Mutating a minibinder against a Microbacterium methyltransferase

The starting design was a 63-residue minibinder modelled against a class I SAM-dependent methyltransferase from Microbacterium, possibly a single domain of that enzyme.

Target sequence: MRLGSAEELPLDDGSMDAVVFGQAWHWVEPGAASREAARVLRPGGVLGLIWNLRDEHVDWVARMTAVMHPSSAEAMFADDGPRVATPFGGLERSRFRWTRSMSRADLFAMVRSRSYIITAAPEERARIEAELSDLFDEIGALGDARIELPYVTEAFRATRP

Starting design: MKLKEGDFYNLHFPKDRVLIILDAELPAEIFEENIKYLIKEGYEVIIYAMNEDGEFELIEKYN

Structure prediction before any mutation:
Amino acid sequence: MRLGSAEELPLDDGSMDAVVFGQAWHWVEPGAASREAARVLRPGGVLGLIWNLRDEHVDWVARMTAVMHPSSAEAMFADDGPRVATPFGGLERSRFRWTRSMSRADLFAMVRSRSYIITAAPEERARIEAELSDLFDEIGALGDARIELPYVTEAFRATRP
Amino acid sequence: MKLKEGDFYNLHFPKDRVLIILDAELPAEIFEENIKYLIKEGYEVIIYAMNEDGEFELIEKYN
Repeated sequence: MRLGSAEELPLDDGSMDAVVFGQAWHWVEPGAASREAARVLRPGGVLGLIWNLRDEHVDWVARMTAVMHPSSAEAMFADDGPRVATPFGGLERSRFRWTRSMSRADLFAMVRSRSYIITAAPEERARIEAELSDLFDEIGALGDARIELPYVTEAFRATRP
Repeated sequence: MKLKEGDFYNLHFPKDRVLIILDAELPAEIFEENIKYLIKEGYEVIIYAMNEDGEFELIEKYN
């Protein structure tokens, strides 16, 4: 069931106290989406933009991302980060690092859930999984061992005037 | 997933209605704990999943 888009929400004016985009704002046209978010928010309501990104300052994480192909969220943060438009003034940014405990099986499940991997030809998928298998061997993700996958949360807040 | 400082912590309203729009292509697990937190705290939550074209559909509604 499809109910709308970020530029035309099926919600009344001033009906929301907060609007939060989780790993999603990079898909929108920020001018129109800002106006629509502001429309549905009450005055003083909050627009929140949140991403949980794998921390590519860690070498093995960058190598894994390169094999899986970067998402458009990762591409946006390599550029200028998120933007909002009128009527929002600016964004307050918070960030913090955390880790996710992952087994080898967990890492492969994560990789196999990516659209790029799901749609890859069988030969390409096999090549990718072999490269990741070698990488996971190198970092010690063996058997039932658990490794810490580092993440950075990027959180932004703007208040509707 | 663990949302800490700089996340939802400043959402202090008498009647809190929260619209959440998530990327349909990413594991929902990343935000599941945040959504559970809001529901447990009594927020009214509407959740949509959005694809890369900006089209989305209602996933859940909690009140």

The binder's second strand lay along the target strand running from Ala18 to Gly22, joined to it by backbone hydrogen bonds. Binder Leu19 rested against target Leu9, Leu11, Met16 and Val19, while the loop after the strand reached target Gln23, Trp27 and Ser115. All structures and effects on binding were computed, and none was measured. Each trial was built on the running best and compared with it, and only improvements were carried forward.

Trial 1. E55N changed a fourth-strand glutamate that grazed target Gly4. The mutation was computed to be neutral. Asn55 brushed target Gly4 and Ser5, suggesting that the charge at this peripheral position mattered little.

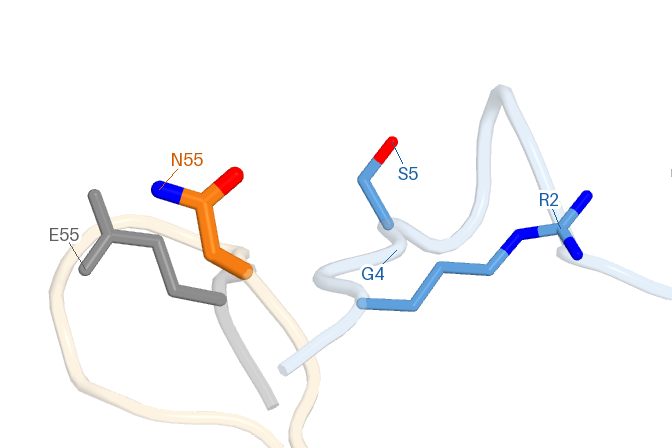
E55N near target Arg2, Gly4 and Ser5, with the old side chain in gray, the new one in orange and target residues in blue. Here and below, any dashes link polar atoms that lie close in one sampled model; only those that persist from model to model count as bonds in the text.

Trial 2. L19R replaced the leucine lying against target Leu9, Leu11, Met16 and Val19, and M50A shortened a methionine touching target Ala24, Trp27 and Val28. Together they were computed to be strongly unfavorable, and no reliable pose emerged. Putting a charge into a hydrophobic patch was a plausible cause, though lost methionine packing could also have contributed.

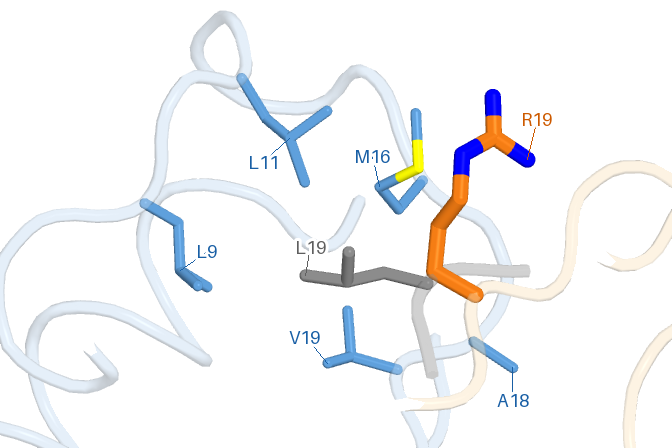
L19R with target Leu9, Leu11, Met16, Ala18 and Val19.

Trial 3. M1Y altered the binder's first residue, which had no lasting contact with the target. The computed effect was negligible. Tyr1 also stayed clear of the interface, which probably explained the indifference.

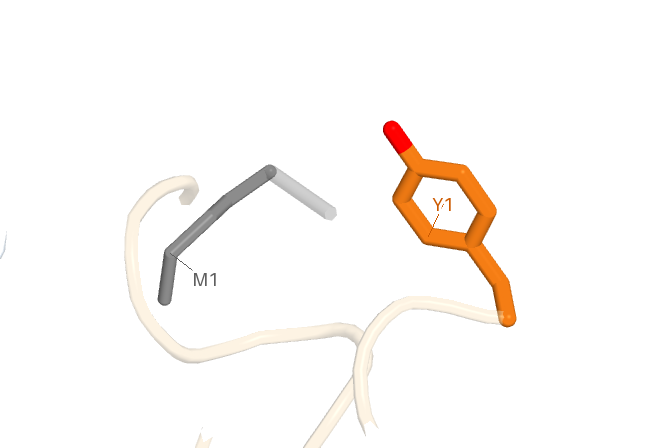
M1Y, with the old binder laid onto the new pose and no target residue close enough to draw.

Trial 4. V18T added a hydroxyl where the binder touched target Ala18, and E52D shortened a loop side chain resting on target Trp27. This pair was computed to be unfavorable. Thr18 still met target Ala18, but Asp52 made no steady contact. Either the shorter reach or a polar group beside the target's methyl might have been responsible.

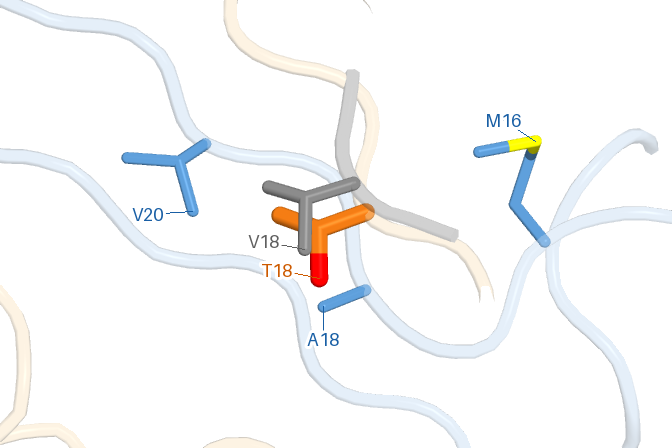
V18T with target Met16, Ala18 and Val20.

Trial 5. V18A trimmed the same valine beside target Ala18, while I30E put an acid in place of a helix residue touching target Asn52. The result was computed to be highly unfavorable, with no dependable placement of the binder. Both mutations removed nonpolar bulk and could have loosened the interface or the binder's own fold.

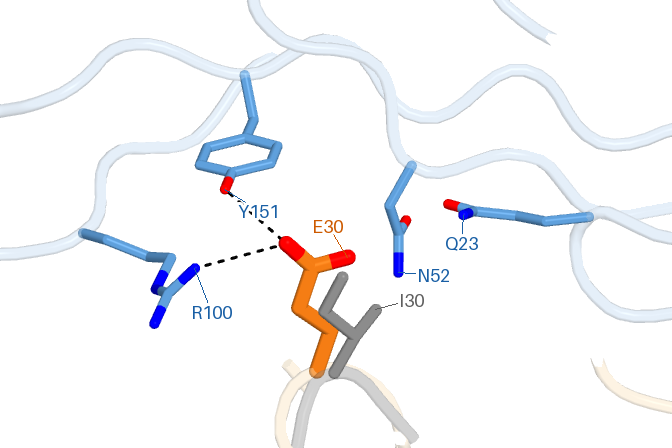
I30E with target Gln23, Asn52, Arg100 and Tyr151.

Trial 6. D23N neutralized an aspartate that touched target Gln23 and hydrogen-bonded to target Trp27 and, through its backbone, Gly22. F31Y added a hydroxyl to a ring lying against target Gly22, Gln23 and Ile50. The combination was computed to be favorable and became the running best. Asn23 kept the backbone bond and both packing partners, but traded the Trp27 hydrogen bond for one to the target's Gln23 backbone. Tyr31 only skimmed the surface. Binder Glu25 gained contact with target Trp27, while several contacts disappeared, including the salt bridge from binder Glu29 to target Arg100. An amide can donate a hydrogen bond where a carboxylate cannot, which may have helped, but neither mutation was tested alone.

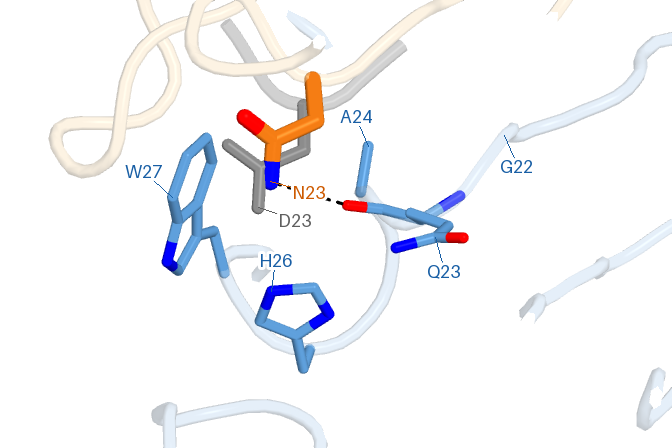
D23N with target Gly22, Gln23, Ala24, His26 and Trp27.

Trial 7. Y9T replaced a tyrosine with no persistent target contact, and I20A cut back an isoleucine that just reached target Val20. Computed binding changed in an unfavorable direction. Thr9 remained away from the target and Ala20 still grazed its Val20, so the contacts offered no explanation. The smaller side chains may have supported the binder's sheet less well.

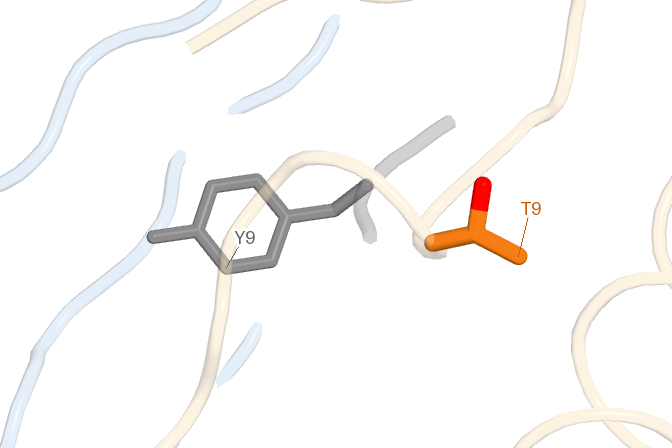
Y9T, with the old binder laid onto the new pose and no target residue within drawing range.

Trial 8. I21F enlarged a residue that rested on target Phe21 and formed backbone bonds with target Val20 and Gly22. It was computed to be unfavorable. The new ring kept those interactions and added target Ala6, Leu9 and Val19, and binder Phe56 gained target Ala24. However, binder Leu19 lost target Leu9, and binder Asn23 and Glu25 lost target Trp27. The ring appeared to win its contacts by crowding its neighbors.

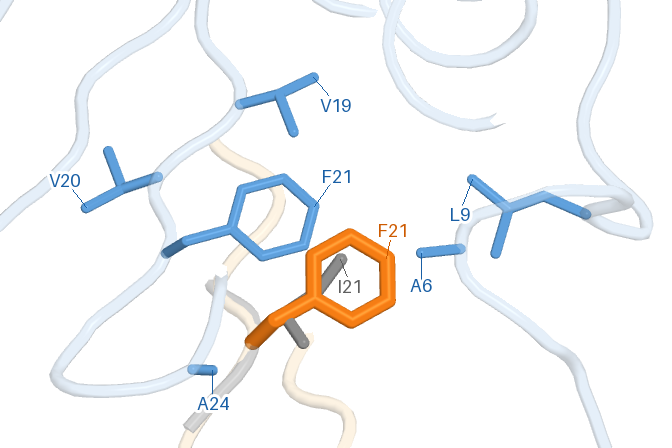
I21F among target Ala6, Leu9, Val19, Val20, Phe21 and Ala24.

Trial 9. P14K replaced a first-strand proline with no stable target contact. R17N shortened an arginine that lay on target Met16 and made backbone bonds to target Asp17 and Ala18. These mutations were computed to be favorable, giving a new running best with a different pose. Lys14 lay against target Leu11 and Met16, and Asn17 kept the backbone pairing while touching target Met16 and Asp17. Lysine's long aliphatic stem may have covered the hydrophobic patch, although the paired mutations and the new pose left the cause uncertain.

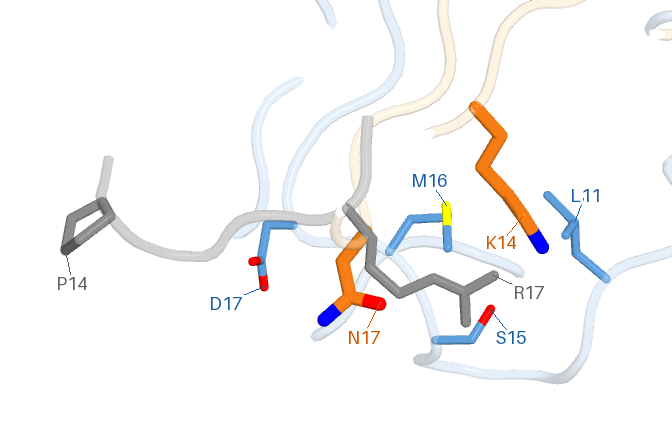
R17N and P14K with target Leu11, Ser15, Met16 and Asp17.

Trial 10. N23D restored the acid at a position now touching target Ala24 and backbone-bonded to target Gly22. A24P changed the next binder residue, which made no steady contact. The pair was computed to be very unfavorable and yielded no trustworthy pose. Aspartate had been accommodated in the starting design, so suspicion fell on proline, which restricts backbone geometry.

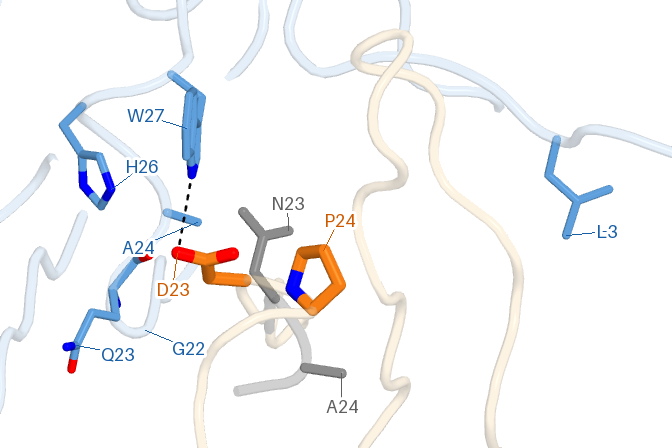
N23D and A24P with target Leu3, Gly22, Gln23, Ala24, His26 and Trp27.

Trial 11. L22S exchanged the leucine covering target Gly22 for a small polar residue. On its own, this was computed to be strongly unfavorable, leaving the binder without a convincing position. Glycine has no side chain, so packing there probably depended on bulk supplied by the binder. The leucine may also have braced the binder's fold.

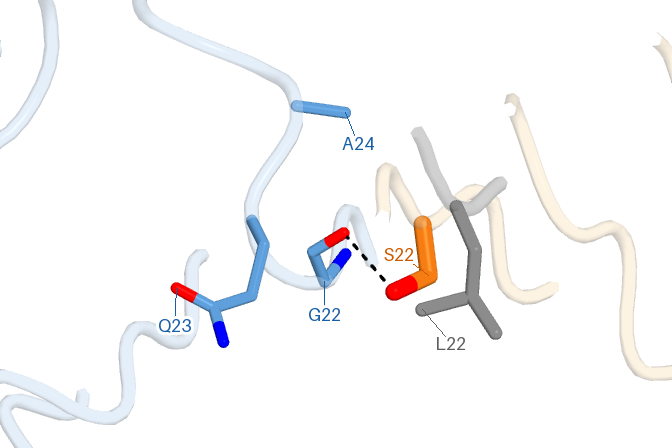
L22S with target Gly22, Gln23 and Ala24.

Trial 12. I21G removed the side chain resting on target Phe21, and F56V shrank a ring now lying on target Met1 and Leu3. A large unfavorable change was computed. Gly21 kept its backbone bonds but lost the packing, and Val56 only brushed target Leu3. Binder Asn10 and Met50 also lost target Leu3 and Met1, respectively. Strand pairing seemed insufficient without the surrounding nonpolar contacts.

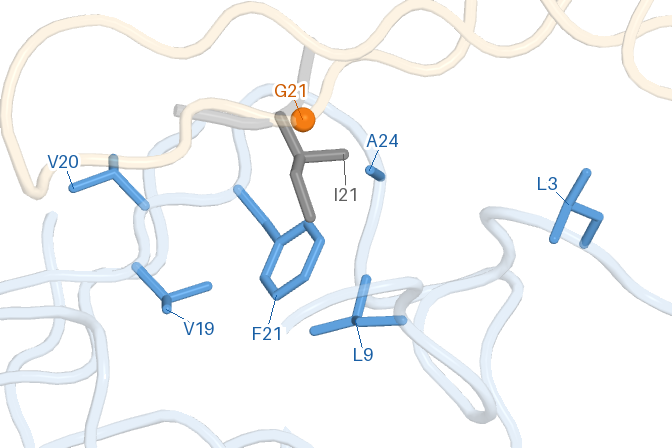
I21G with target Leu3, Leu9, Val19, Val20, Phe21 and Ala24.

Trial 13. D16Y replaced an aspartate at the fringe of target Asp17, and N23Y replaced the asparagine beside target Gly22 and Ala24. This variant was computed to be markedly unfavorable. Tyr16 hardly touched the target, while Tyr23 kept the backbone bond and spread over target Gln23, Ala24 and Trp27. The pose shifted and gained some contacts, but binder Asn10 lost target Leu3 and Ser5, and binder Lys14 lost target Leu11. The bulky ring at position 23 may have levered the first strand away.

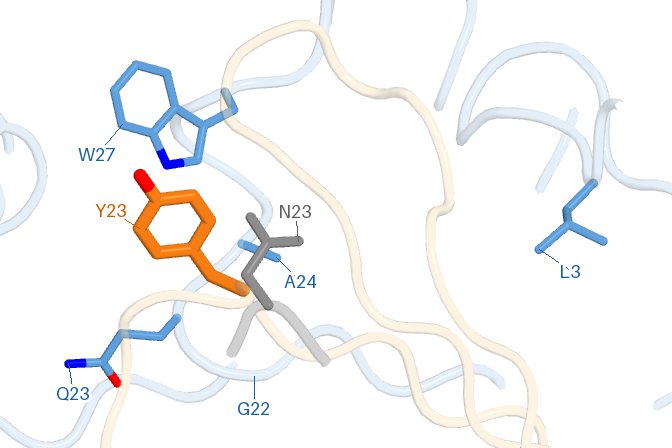
N23Y with target Leu3, Gly22, Gln23, Ala24 and Trp27.

Trial 14. F8L reduced a ring touching target Met1, and E25L replaced a glutamate hydrogen-bonded to target Gln23. They were computed to be highly unfavorable together, and the complex could not be placed reliably. Leucine's side chain could not supply that hydrogen bond, though the loss of the aromatic ring was also a possible cause.

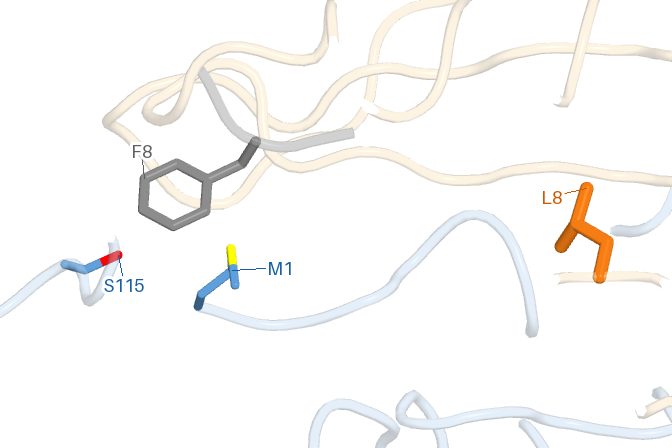
F8L with target Met1 and Ser115, the variant laid onto the earlier design's pose.

Trial 15. I20F enlarged the isoleucine that made only glancing contact with target Val20. The mutation was computed to be favorable and entered the running best. Phe20 packed against that valine, and binder Glu25 gained a hydrogen bond to target Ser115. The ring probably filled space that isoleucine had left open.

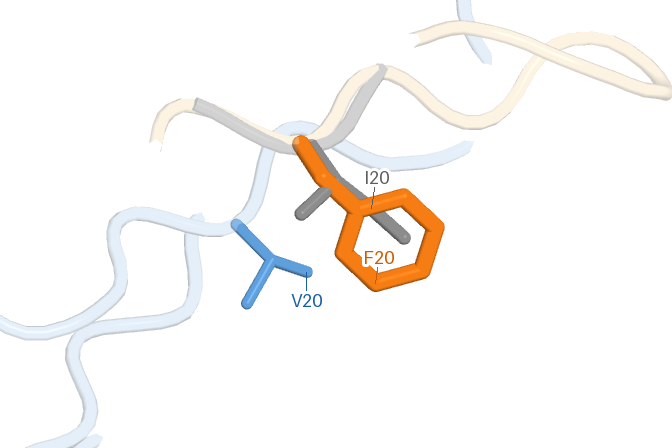
I20F beside target Val20.

Trial 16. A24P changed only the loop alanine, which now brushed target Gln23. The computed effect was strongly unfavorable, with no credible pose. Since alanine made so little contact, the likelier problem was the backbone: proline could have distorted the loop carrying binder Asn23 and Glu25.

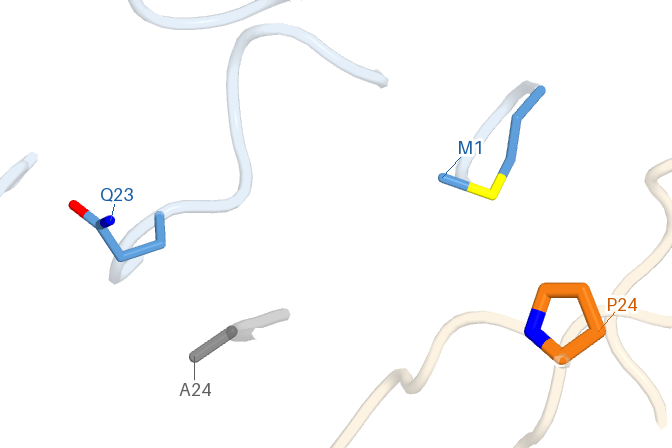
A24P with target Met1 and Gln23, the variant laid onto the earlier design's pose.

Trial 17. E25P replaced a glutamate that lay against target Arg114 and Ser115 and hydrogen-bonded to the serine's side chain and backbone. This was computed to be very unfavorable, and no well-defined complex resulted. Proline removed the carboxylate and constrained the loop, and either change could have accounted for the loss.

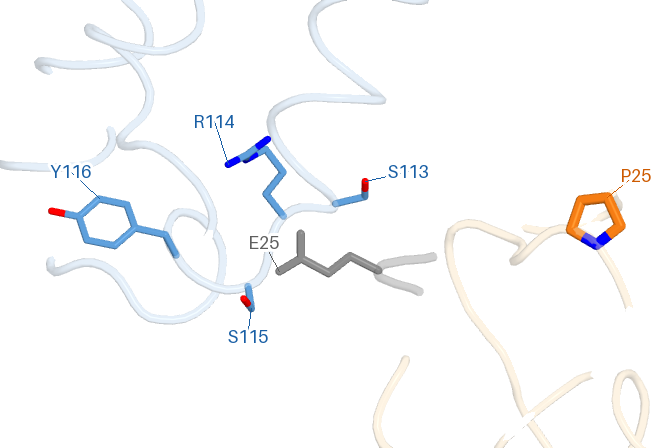
E25P with target Ser113, Arg114, Ser115 and Tyr116, the variant laid onto the earlier design's pose.

Trial 18. N23D and A24P were applied to the design carrying Phe20, in which binder Asn23 met target Gly22, Ala24 and Trp27 and binder Ala24 grazed target Gln23. They were computed to be severely unfavorable, again without a reliable pose. Proline alone had done the same, so this said little about aspartate.

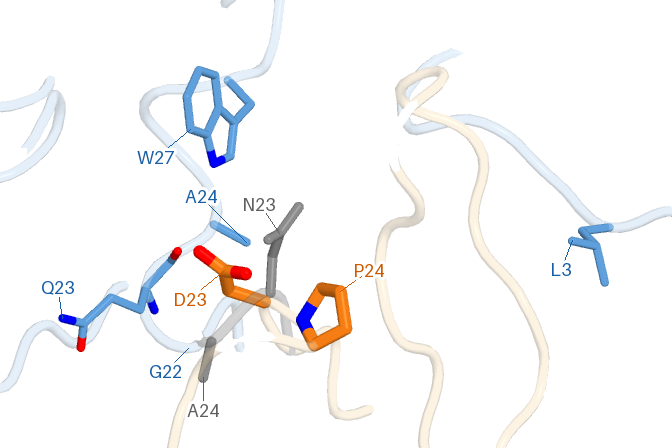
N23D and A24P with target Leu3, Gly22, Gln23, Ala24 and Trp27.

Trial 19. K2S changed a lysine with no sustained target contact, alongside A24P at the edge of target Gln23. The outcome was computed to be strongly unfavorable, with the binder's placement uncertain. The proline was probably sufficient to explain it, and the distant serine offered no rescue.

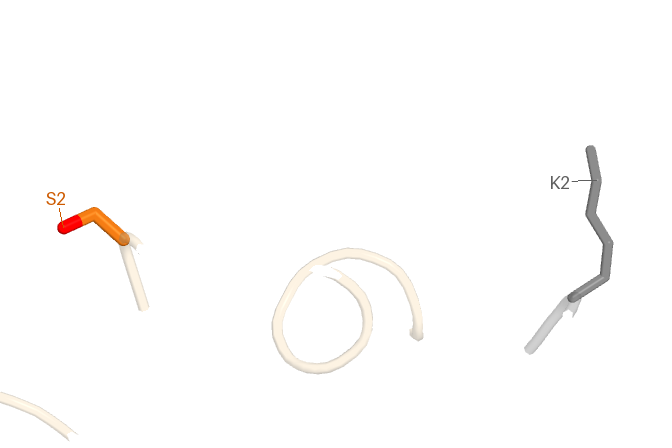
K2S, with the variant laid onto the earlier design's pose and no target residue near enough to draw.

The overall best was the design from trial 15, carrying P14K, R17N, I20F, D23N and F31Y. Together these were computed to be strongly favorable relative to the start, and the interface was predicted with confidence.

Final design: MKLKEGDFYNLHFKKDNVLFILNAELPAEIYEENIKYLIKEGYEVIIYAMNEDGEFELIEKYN

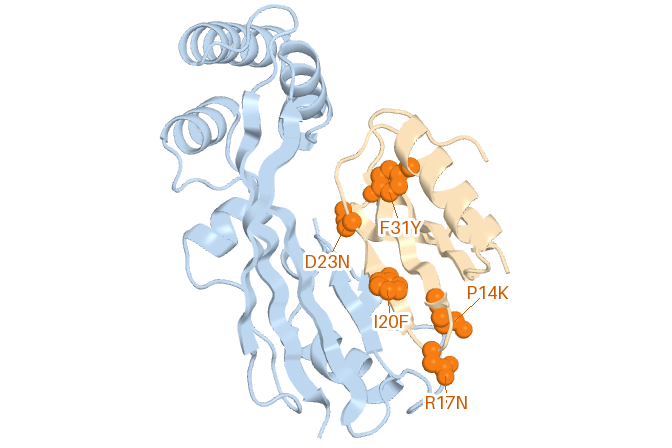
The final complex, with the target in pale blue, the binder in pale orange and side chains differing from the start as orange spheres.

For this target, the predictions favored a binder strand paired with the backbone from Asp17 to Gly22 and dressed with well-fitted nonpolar side chains. On the binder, that meant phenylalanine at 20 against target Val20, isoleucine at 21 against target Phe21, and leucine at 22 over target Gly22. Size mattered locally, since phenylalanine helped at 20 but hurt at 21. Paired mutations gave weaker support for keeping binder Val18 on target Ala18, binder Leu19 on target Leu9 and Val19, and binder Phe56 on target Met1 and Leu3.

At one end of the strand, the favored design had Lys14 and Asn17 covering target Leu11, Met16 and Asp17. At the other, it had a compact Asn23 beside target Ala24 and Trp27, and Glu25 hydrogen-bonded to target Ser115. Binder positions 1 and 55 tolerated the substitutions tried. The predictions argued against proline at binder positions 24 and 25, small or charged replacements along the strand's hydrophobic stretch, and large rings that gained contacts at their neighbors' expense.